# Changing a nanobody against a Rhodobacterales thioesterase domain-containing protein

The surface this nanobody covered on its target, a thioesterase domain-containing protein from Rhodobacterales, was a stretch of strands bordered by a helix and loops. It mixed glutamates, lysines and arginines with hydrophobic side chains and accessible backbone. All structures and binding effects described here were computed, not measured in a laboratory.

Target sequence: MHTIDTNLLAPIPIDQLRTLSGVELFKRVIAGDLPAPQVCGVANEWMLEIEEGRALWEASPPANFVNPMGGVHGGWAMTVLDTALGCAVHSMLPAGIGYTTMEVKTNLTRAPKVGERYLCEGKILTAGRRTATAEAKLIDAQNRVVAFGTTTCLILEF

Starting nanobody: QVQLQESGGGLEQPGGSLRLSCATSGVTFSFSAMGWYRQAPGKQRELVATFRSGRPPEYADFVEGRFTISRDNAKNTVYLQMNGLRPEDTAVYYCHAVRISVFEMAEDDYWGQGTQVTVSS

In silico complex, binder last:
Amino acid sequence: MHTIDTNLLAPIPIDQLRTLSGVELFKRVIAGDLPAPQVCGVANEWMLEIEEGRALWEASPPANFVNPMGGVHGGWAMTVLDTALGCAVHSMLPAGIGYTTMEVKTNLTRAPKVGERYLCEGKILTAGRRTATAEAKLIDAQNRVVAFGTTTCLILEF
Amino acid sequence: QVQLQESGGGLEQPGGSLRLSCATSGVTFSFSAMGWYRQAPGKQRELVATFRSGRPPEYADFVEGRFTISRDNAKNTVYLQMNGLRPEDTAVYYCHAVRISVFEMAEDDYWGQGTQVTVSS
């Protein structure tokens, strides 16, 4: 059972976004002092580690992501990658500065399985005043790459 | 550099209590796991209690509800409250933390130098 109760999933309050840096926010989310976003429950993805320029997630495809062919919908891996990519960008940002995603490119290289555990790491590539880019990898328990991707984000004031 | 510093060990009588602390320094990133191990003379190091990110604490069976692991995120400190101490609890207690890198395919373990807990018979 996670220390983050799924009944406490909610958006981070705007006053916290204005007063805390991205790393400070995420450390509090990991600690259970701030809520995890609802998408965490939808994709069954949970943050393990955060630092400037890096975010580590664990995830497991839930049964509600099965596609018409009975396999895990590609959108699950894309969602996990987008989360890790965005968190890597946000981890570079001071209080009161946010971002919006312009582009996410993903490559799905191995089919994930419902209920299996995966790790996803997002890592900053470039961070400028107006834009940032990041990369992410999703791996299985045998360290095989399941998916990877990149993002370009615009940097915005709140 | 990451440093883990234990404190709070000492001599206690059976049934007594001690509170161990582990302070982290040199880095402000979070770890995927933190916890406590112990090693008695001539024995192998064994898990006592651990926090994994996003999960409730886990305890070794021998703890039997006597110890509680907790965390103060503002101080980057992990605690082990040890109640109902027994002579069998005599050991050096080590703080432990884990960091994982997917890109480097590496799992790093960090250990403190240990703090002695002695429970008289």

Residues are numbered sequentially along each chain, not by an antibody scheme. At the start, the binder's CDR1 lay against target residues E49 to E51, CDR2 reached L48, E58 and the N-terminus, and CDR3 extended across the strands bearing L56, E121 and K137.

1. The first variant changed S to W at position 30, A to S at 106 and D to Y at 108. Predicted target engagement was greatly reduced relative to the start. In CDR1, S30 had hydrogen-bonded to the backbone of target I50, whereas W30 gave up that bonding and rested against target K27. Neither CDR3 position had a lasting contact before or after. The lost bonding may have mattered, but the changes were not tested separately.

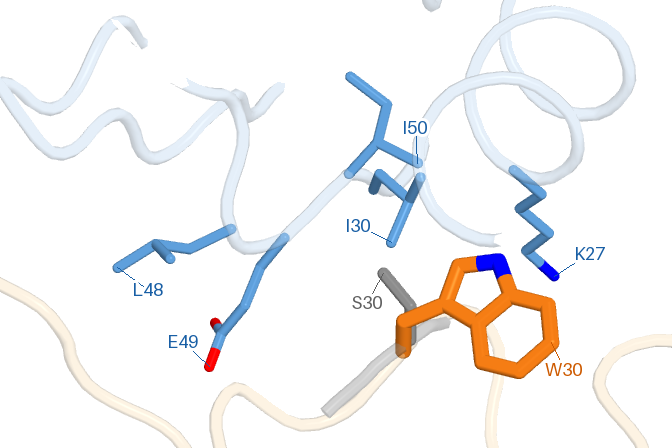
S to W at position 30, with the old side chain gray, the new one orange and target residues, including K27 and I50, blue. Each close-up shows one of several predicted models, with close polar atoms joined by dashes; the discussion ignores those that don't recur across predictions.

2. With R to G at position 55, V to A at 98 and F to L at 103, predicted affinity fell sharply. Binder R55 had formed a salt bridge with target E58, V98 had only grazed target E49, and F103 had lain against target E121, K123 and E135 to K137. The variant could not be placed reliably, so losing the charge pair or the aromatic surface is only a plausible cause.

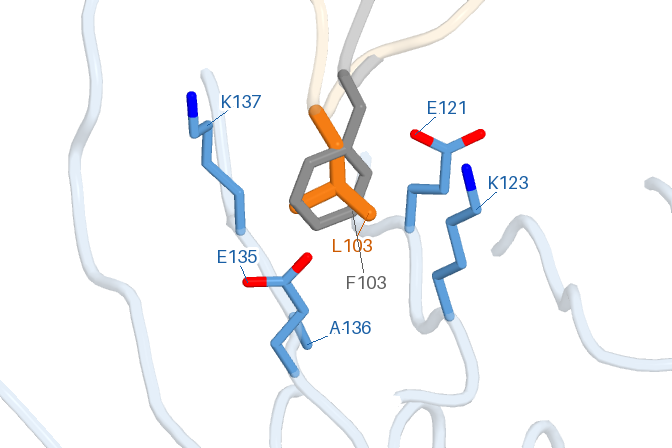
F to L at position 103, beside target E121, K123 and K137.

3. The model gave severely impaired binding for R to L at position 55 alone. Leucine could not reproduce this CDR2 arginine's salt bridge to target E58, and no dependable binding arrangement emerged. Arginine apparently suited the site despite the nearby positive charge of target R117.

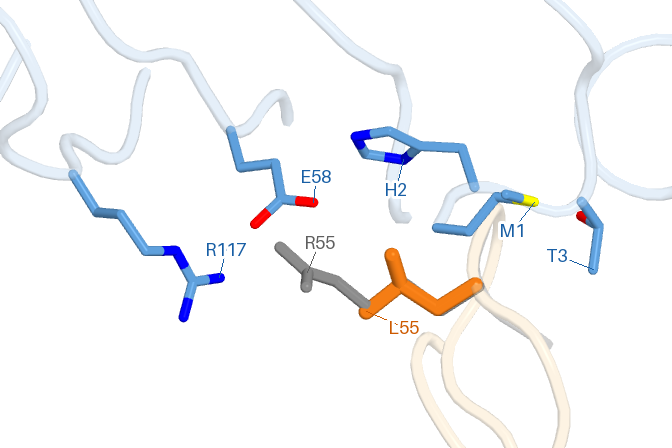
R to L at position 55, overlaid on the earlier pose near target E58 and R117.

4. Changing T to K at position 28 was expected to leave binding comparable. This CDR1 threonine had brushed target K27, and lysine only skimmed target K27 and E51, probably too loosely for its charge to help or harm. The starting nanobody remained the best design so far.

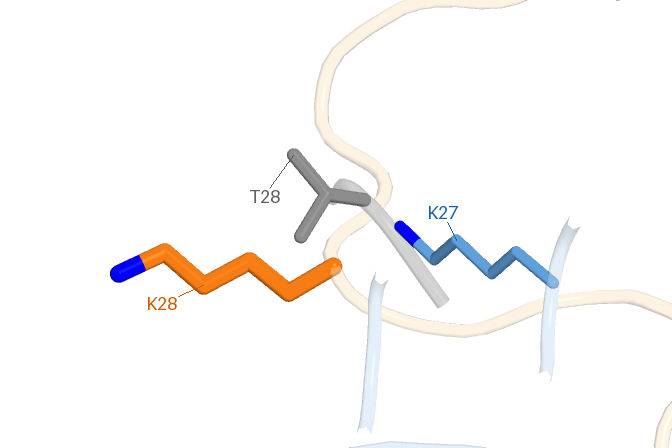
T to K at position 28, beside target K27.

5. Changing S to R at position 53, R to Q at 99 and M to F at 105 made predicted binding far worse. Binder S53 had hydrogen-bonded to the backbone of target L48, R99 had paired with target E51, and M105 had touched target N143. The new contacts were uncertain, but a lost salt bridge or crowding by larger side chains could have contributed.

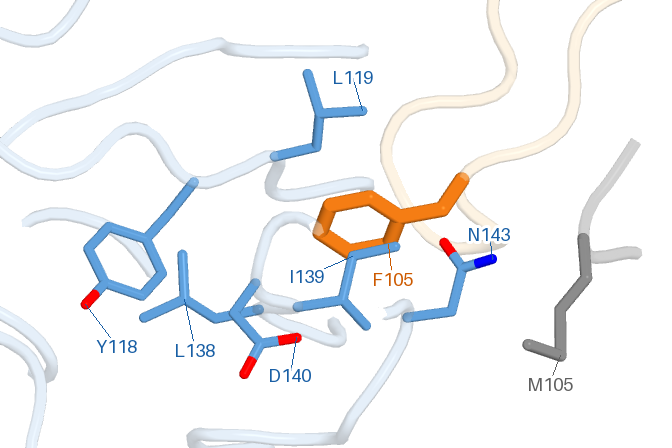
M to F at position 105, overlaid on the earlier pose near target L119, I139 and N143.

6. The computed effect of R to N at position 99 with I to V at 100 was much weaker engagement. In CDR3, I100 had leaned on target L56 while its backbone bonded to target E49 and R54. Valine offers less hydrophobic surface, and neutral asparagine cannot form a salt bridge with target E51. Either might explain the result, though no reliable complex was obtained.

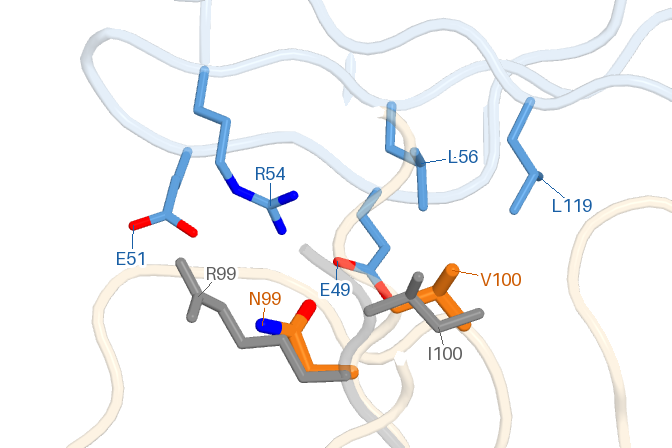
I to V at position 100 and R to N at 99, overlaid on the earlier pose near target E51, R54 and L56.

7. With I to K at position 100, V to T at 102 and F to Y at 103, modelled affinity dropped steeply. These hydrophobic CDR3 residues had covered target L56, I139 and the area around E121. The variant's placement was unresolved, but every change added polarity, which is generally costly to bury without a bonding partner.

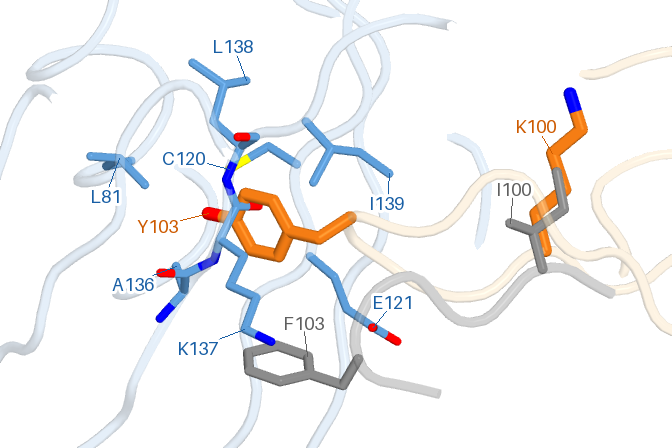
F to Y at position 103 and I to K at 100, overlaid on the earlier pose near target E121, K137 and I139.

8. For S to G at position 53, S to E at 101 and V to W at 102, the model returned greatly impaired binding. Binder S53 had contacted target L48, S101 had lightly touched target R54 and E121, and V102 had fitted against target E121 and I139. Glutamate may have been repelled by target E121, or tryptophan may have been too large, but there was no trustworthy structure to check.

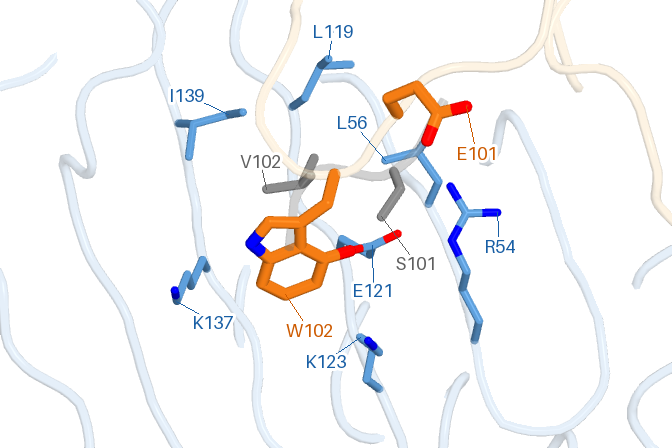
V to W at position 102 and S to E at 101, near target R54, E121 and I139.

9. Changing F to A at position 29, S to T at 53 and A to S at 106 was expected to improve binding, and this became the best design so far. Binder A29 still touched target E51, T53 kept the packing and backbone hydrogen bond at target L48, and position 106 still had no lasting partner. Elsewhere, binder R55 gained packing and a hydrogen bond with target M1. A small shift in CDR2 may have helped, but contacts at the changed positions did not explain the gain.

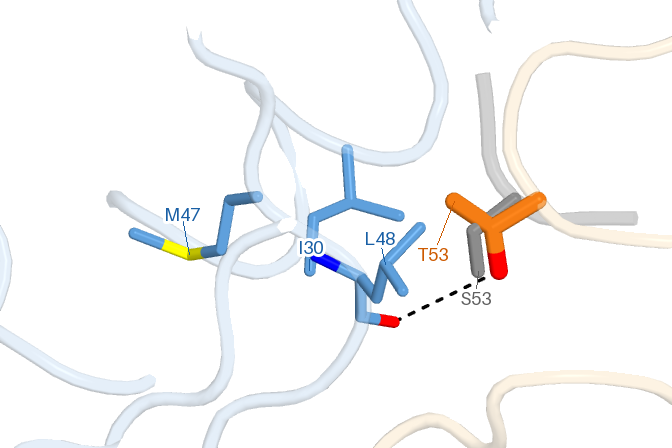
S to T at position 53, near target I30, M47 and L48.

10. Returning T to S at position 53 while changing V to N at 102 greatly reduced predicted engagement. Serine kept the contacts with target L48. Binder V102 had nestled among target L119, E121, K137 and I139, and asparagine exchanged the packing on L119 and K137 for hydrogen bonds to their backbone. Those bonds perhaps failed to repay the lost hydrophobic contact, although the reversal at 53 could also have contributed.

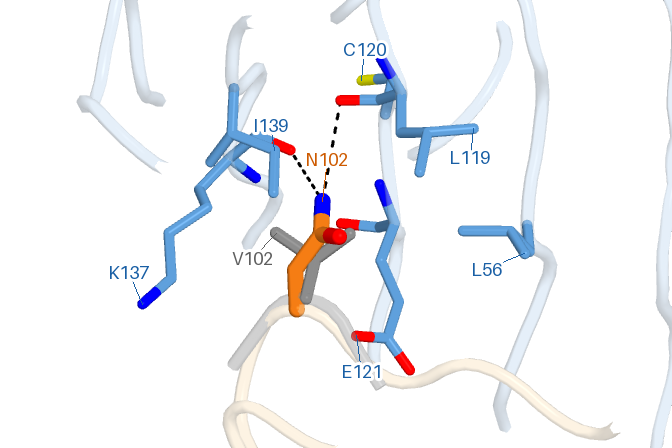
V to N at position 102, among target L119, E121, K137 and I139.

11. With S to W at position 30 and D to Y at 108, predicted affinity rose, and both changes were kept. Binder W30 lay against K27, I30 and A31 of the target helix while retaining the backbone bond to target I50. Position 108 still made no steady contact, and binder T28 lost a backbone hydrogen bond to target K27. This design differed from variant 1 only by A29 and T53, so one or both probably let tryptophan fit without disturbing the backbone pairing. The same changes can fare differently once their neighbours change.

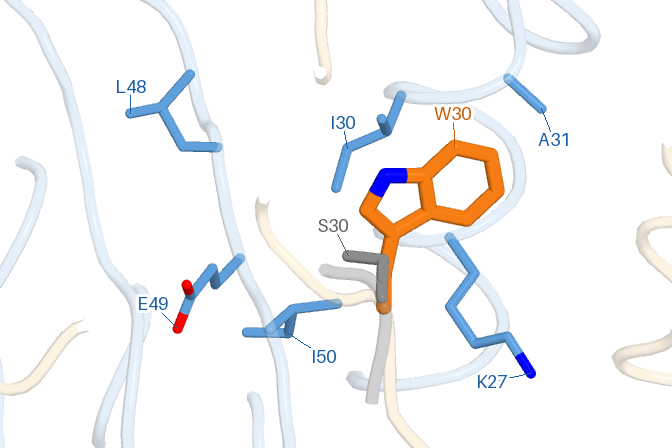
S to W at position 30, near target K27, I30, A31 and I50.

12. The model gave improved binding for T to N at position 28, which was carried forward. Threonine had rested on target V23 and K27, whereas asparagine hydrogen-bonded to target E24 and K27. An amide can both donate and accept hydrogen bonds, which likely suited these oppositely charged helix residues.

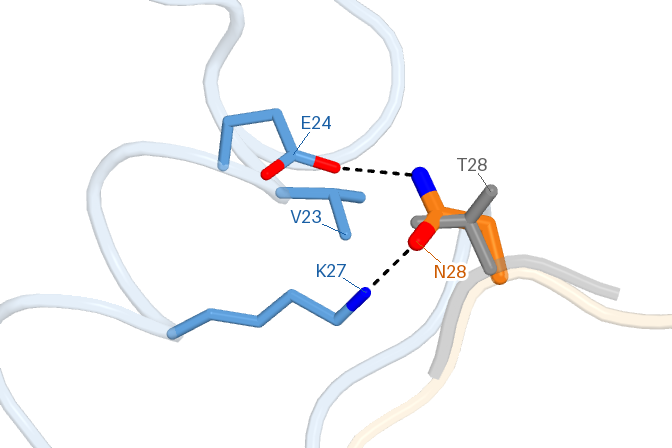
T to N at position 28, beside target V23, E24 and K27.

13. Changing T to L at position 53 and I to T at 100 was expected to make binding far poorer. Binder L53 touched target I30 and L48 but lost the hydrogen bond to the latter's backbone. Binder S32 gained contact with target L48 but lost its backbone bond to target E49. T100 kept the same partners as isoleucine, so weakened hydrogen bonding along the strand or added polarity beside target L56 may have been responsible.

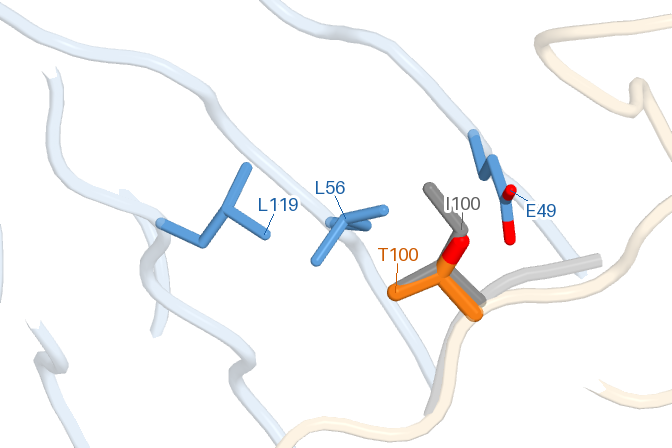
I to T at position 100, near target E49, L56 and L119.

14. Changing S to Q at position 32, I to E at 100 and S to N at 101 made the nanobody bind far worse in the model. Binder S32 and I100 had both hydrogen-bonded to target E49, while S101 had made only glancing contact. No convincing complex formed. Glutamine may have been too long, and glutamate brought negative charge toward target E49 and hydrophobic L56.

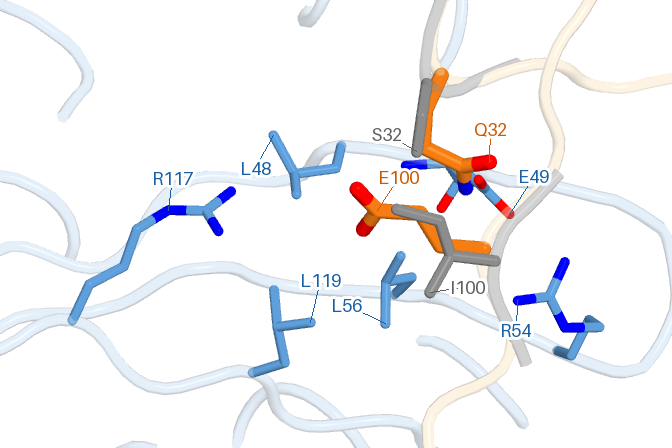
I to E at position 100 and S to Q at 32, overlaid on the earlier pose near target E49, R54 and L56.

15. The predicted effect of R to P at position 55 was reduced engagement, and the change was dropped. Arginine had touched target M1 and paired with target E58, while proline held no persistent contact. As with leucine, this suggested a need for the long, positive side chain.

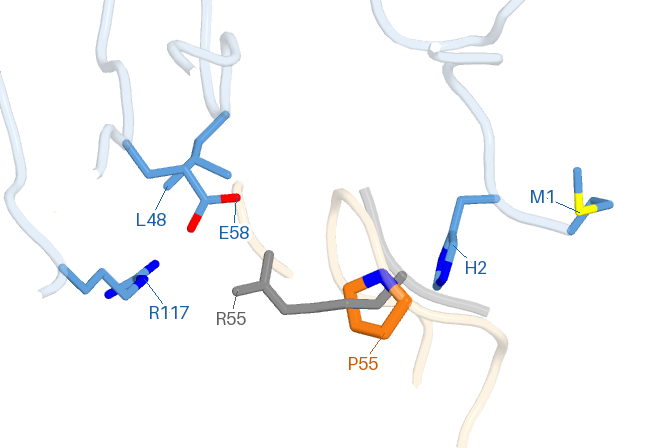
R to P at position 55, near target M1, E58 and R117.

The best design overall was variant 12, predicted to bind far better than the start, with a confidently modelled interface. It carried N28, A29, W30, T53, S106 and Y108.

Final nanobody: QVQLQESGGGLEQPGGSLRLSCATSGVNAWFSAMGWYRQAPGKQRELVATFRTGRPPEYADFVEGRFTISRDNAKNTVYLQMNGLRPEDTAVYYCHAVRISVFEMSEYDYWGQGTQVTVSS

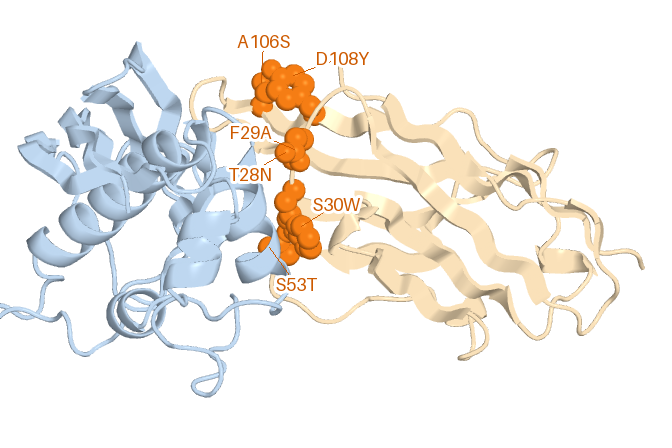
The final complex, with the target pale blue, the binder pale orange and side chains that differ from the start as orange spheres.

The predictions favored a binder that hydrogen-bonded along target L48 to I50, using its backbone at position 30 and small hydroxyl-bearing residues at 32 and 53. Against the target helix, they favored asparagine at 28 and a design with tryptophan at 30, provided A29 and T53 accompanied it. Arginines at 55 and 99 paired with target E58 and E51, with the clearest evidence at 55, while hydrophobic I100, V102 and F103 carried the CDR3 packing. Binder positions 106 and 108 had no evident interface role. The predictions argued against removing those arginines, putting bulky residues at 32 or 53, or making the hydrophobic CDR3 residues polar, although most of that evidence came from combined changes.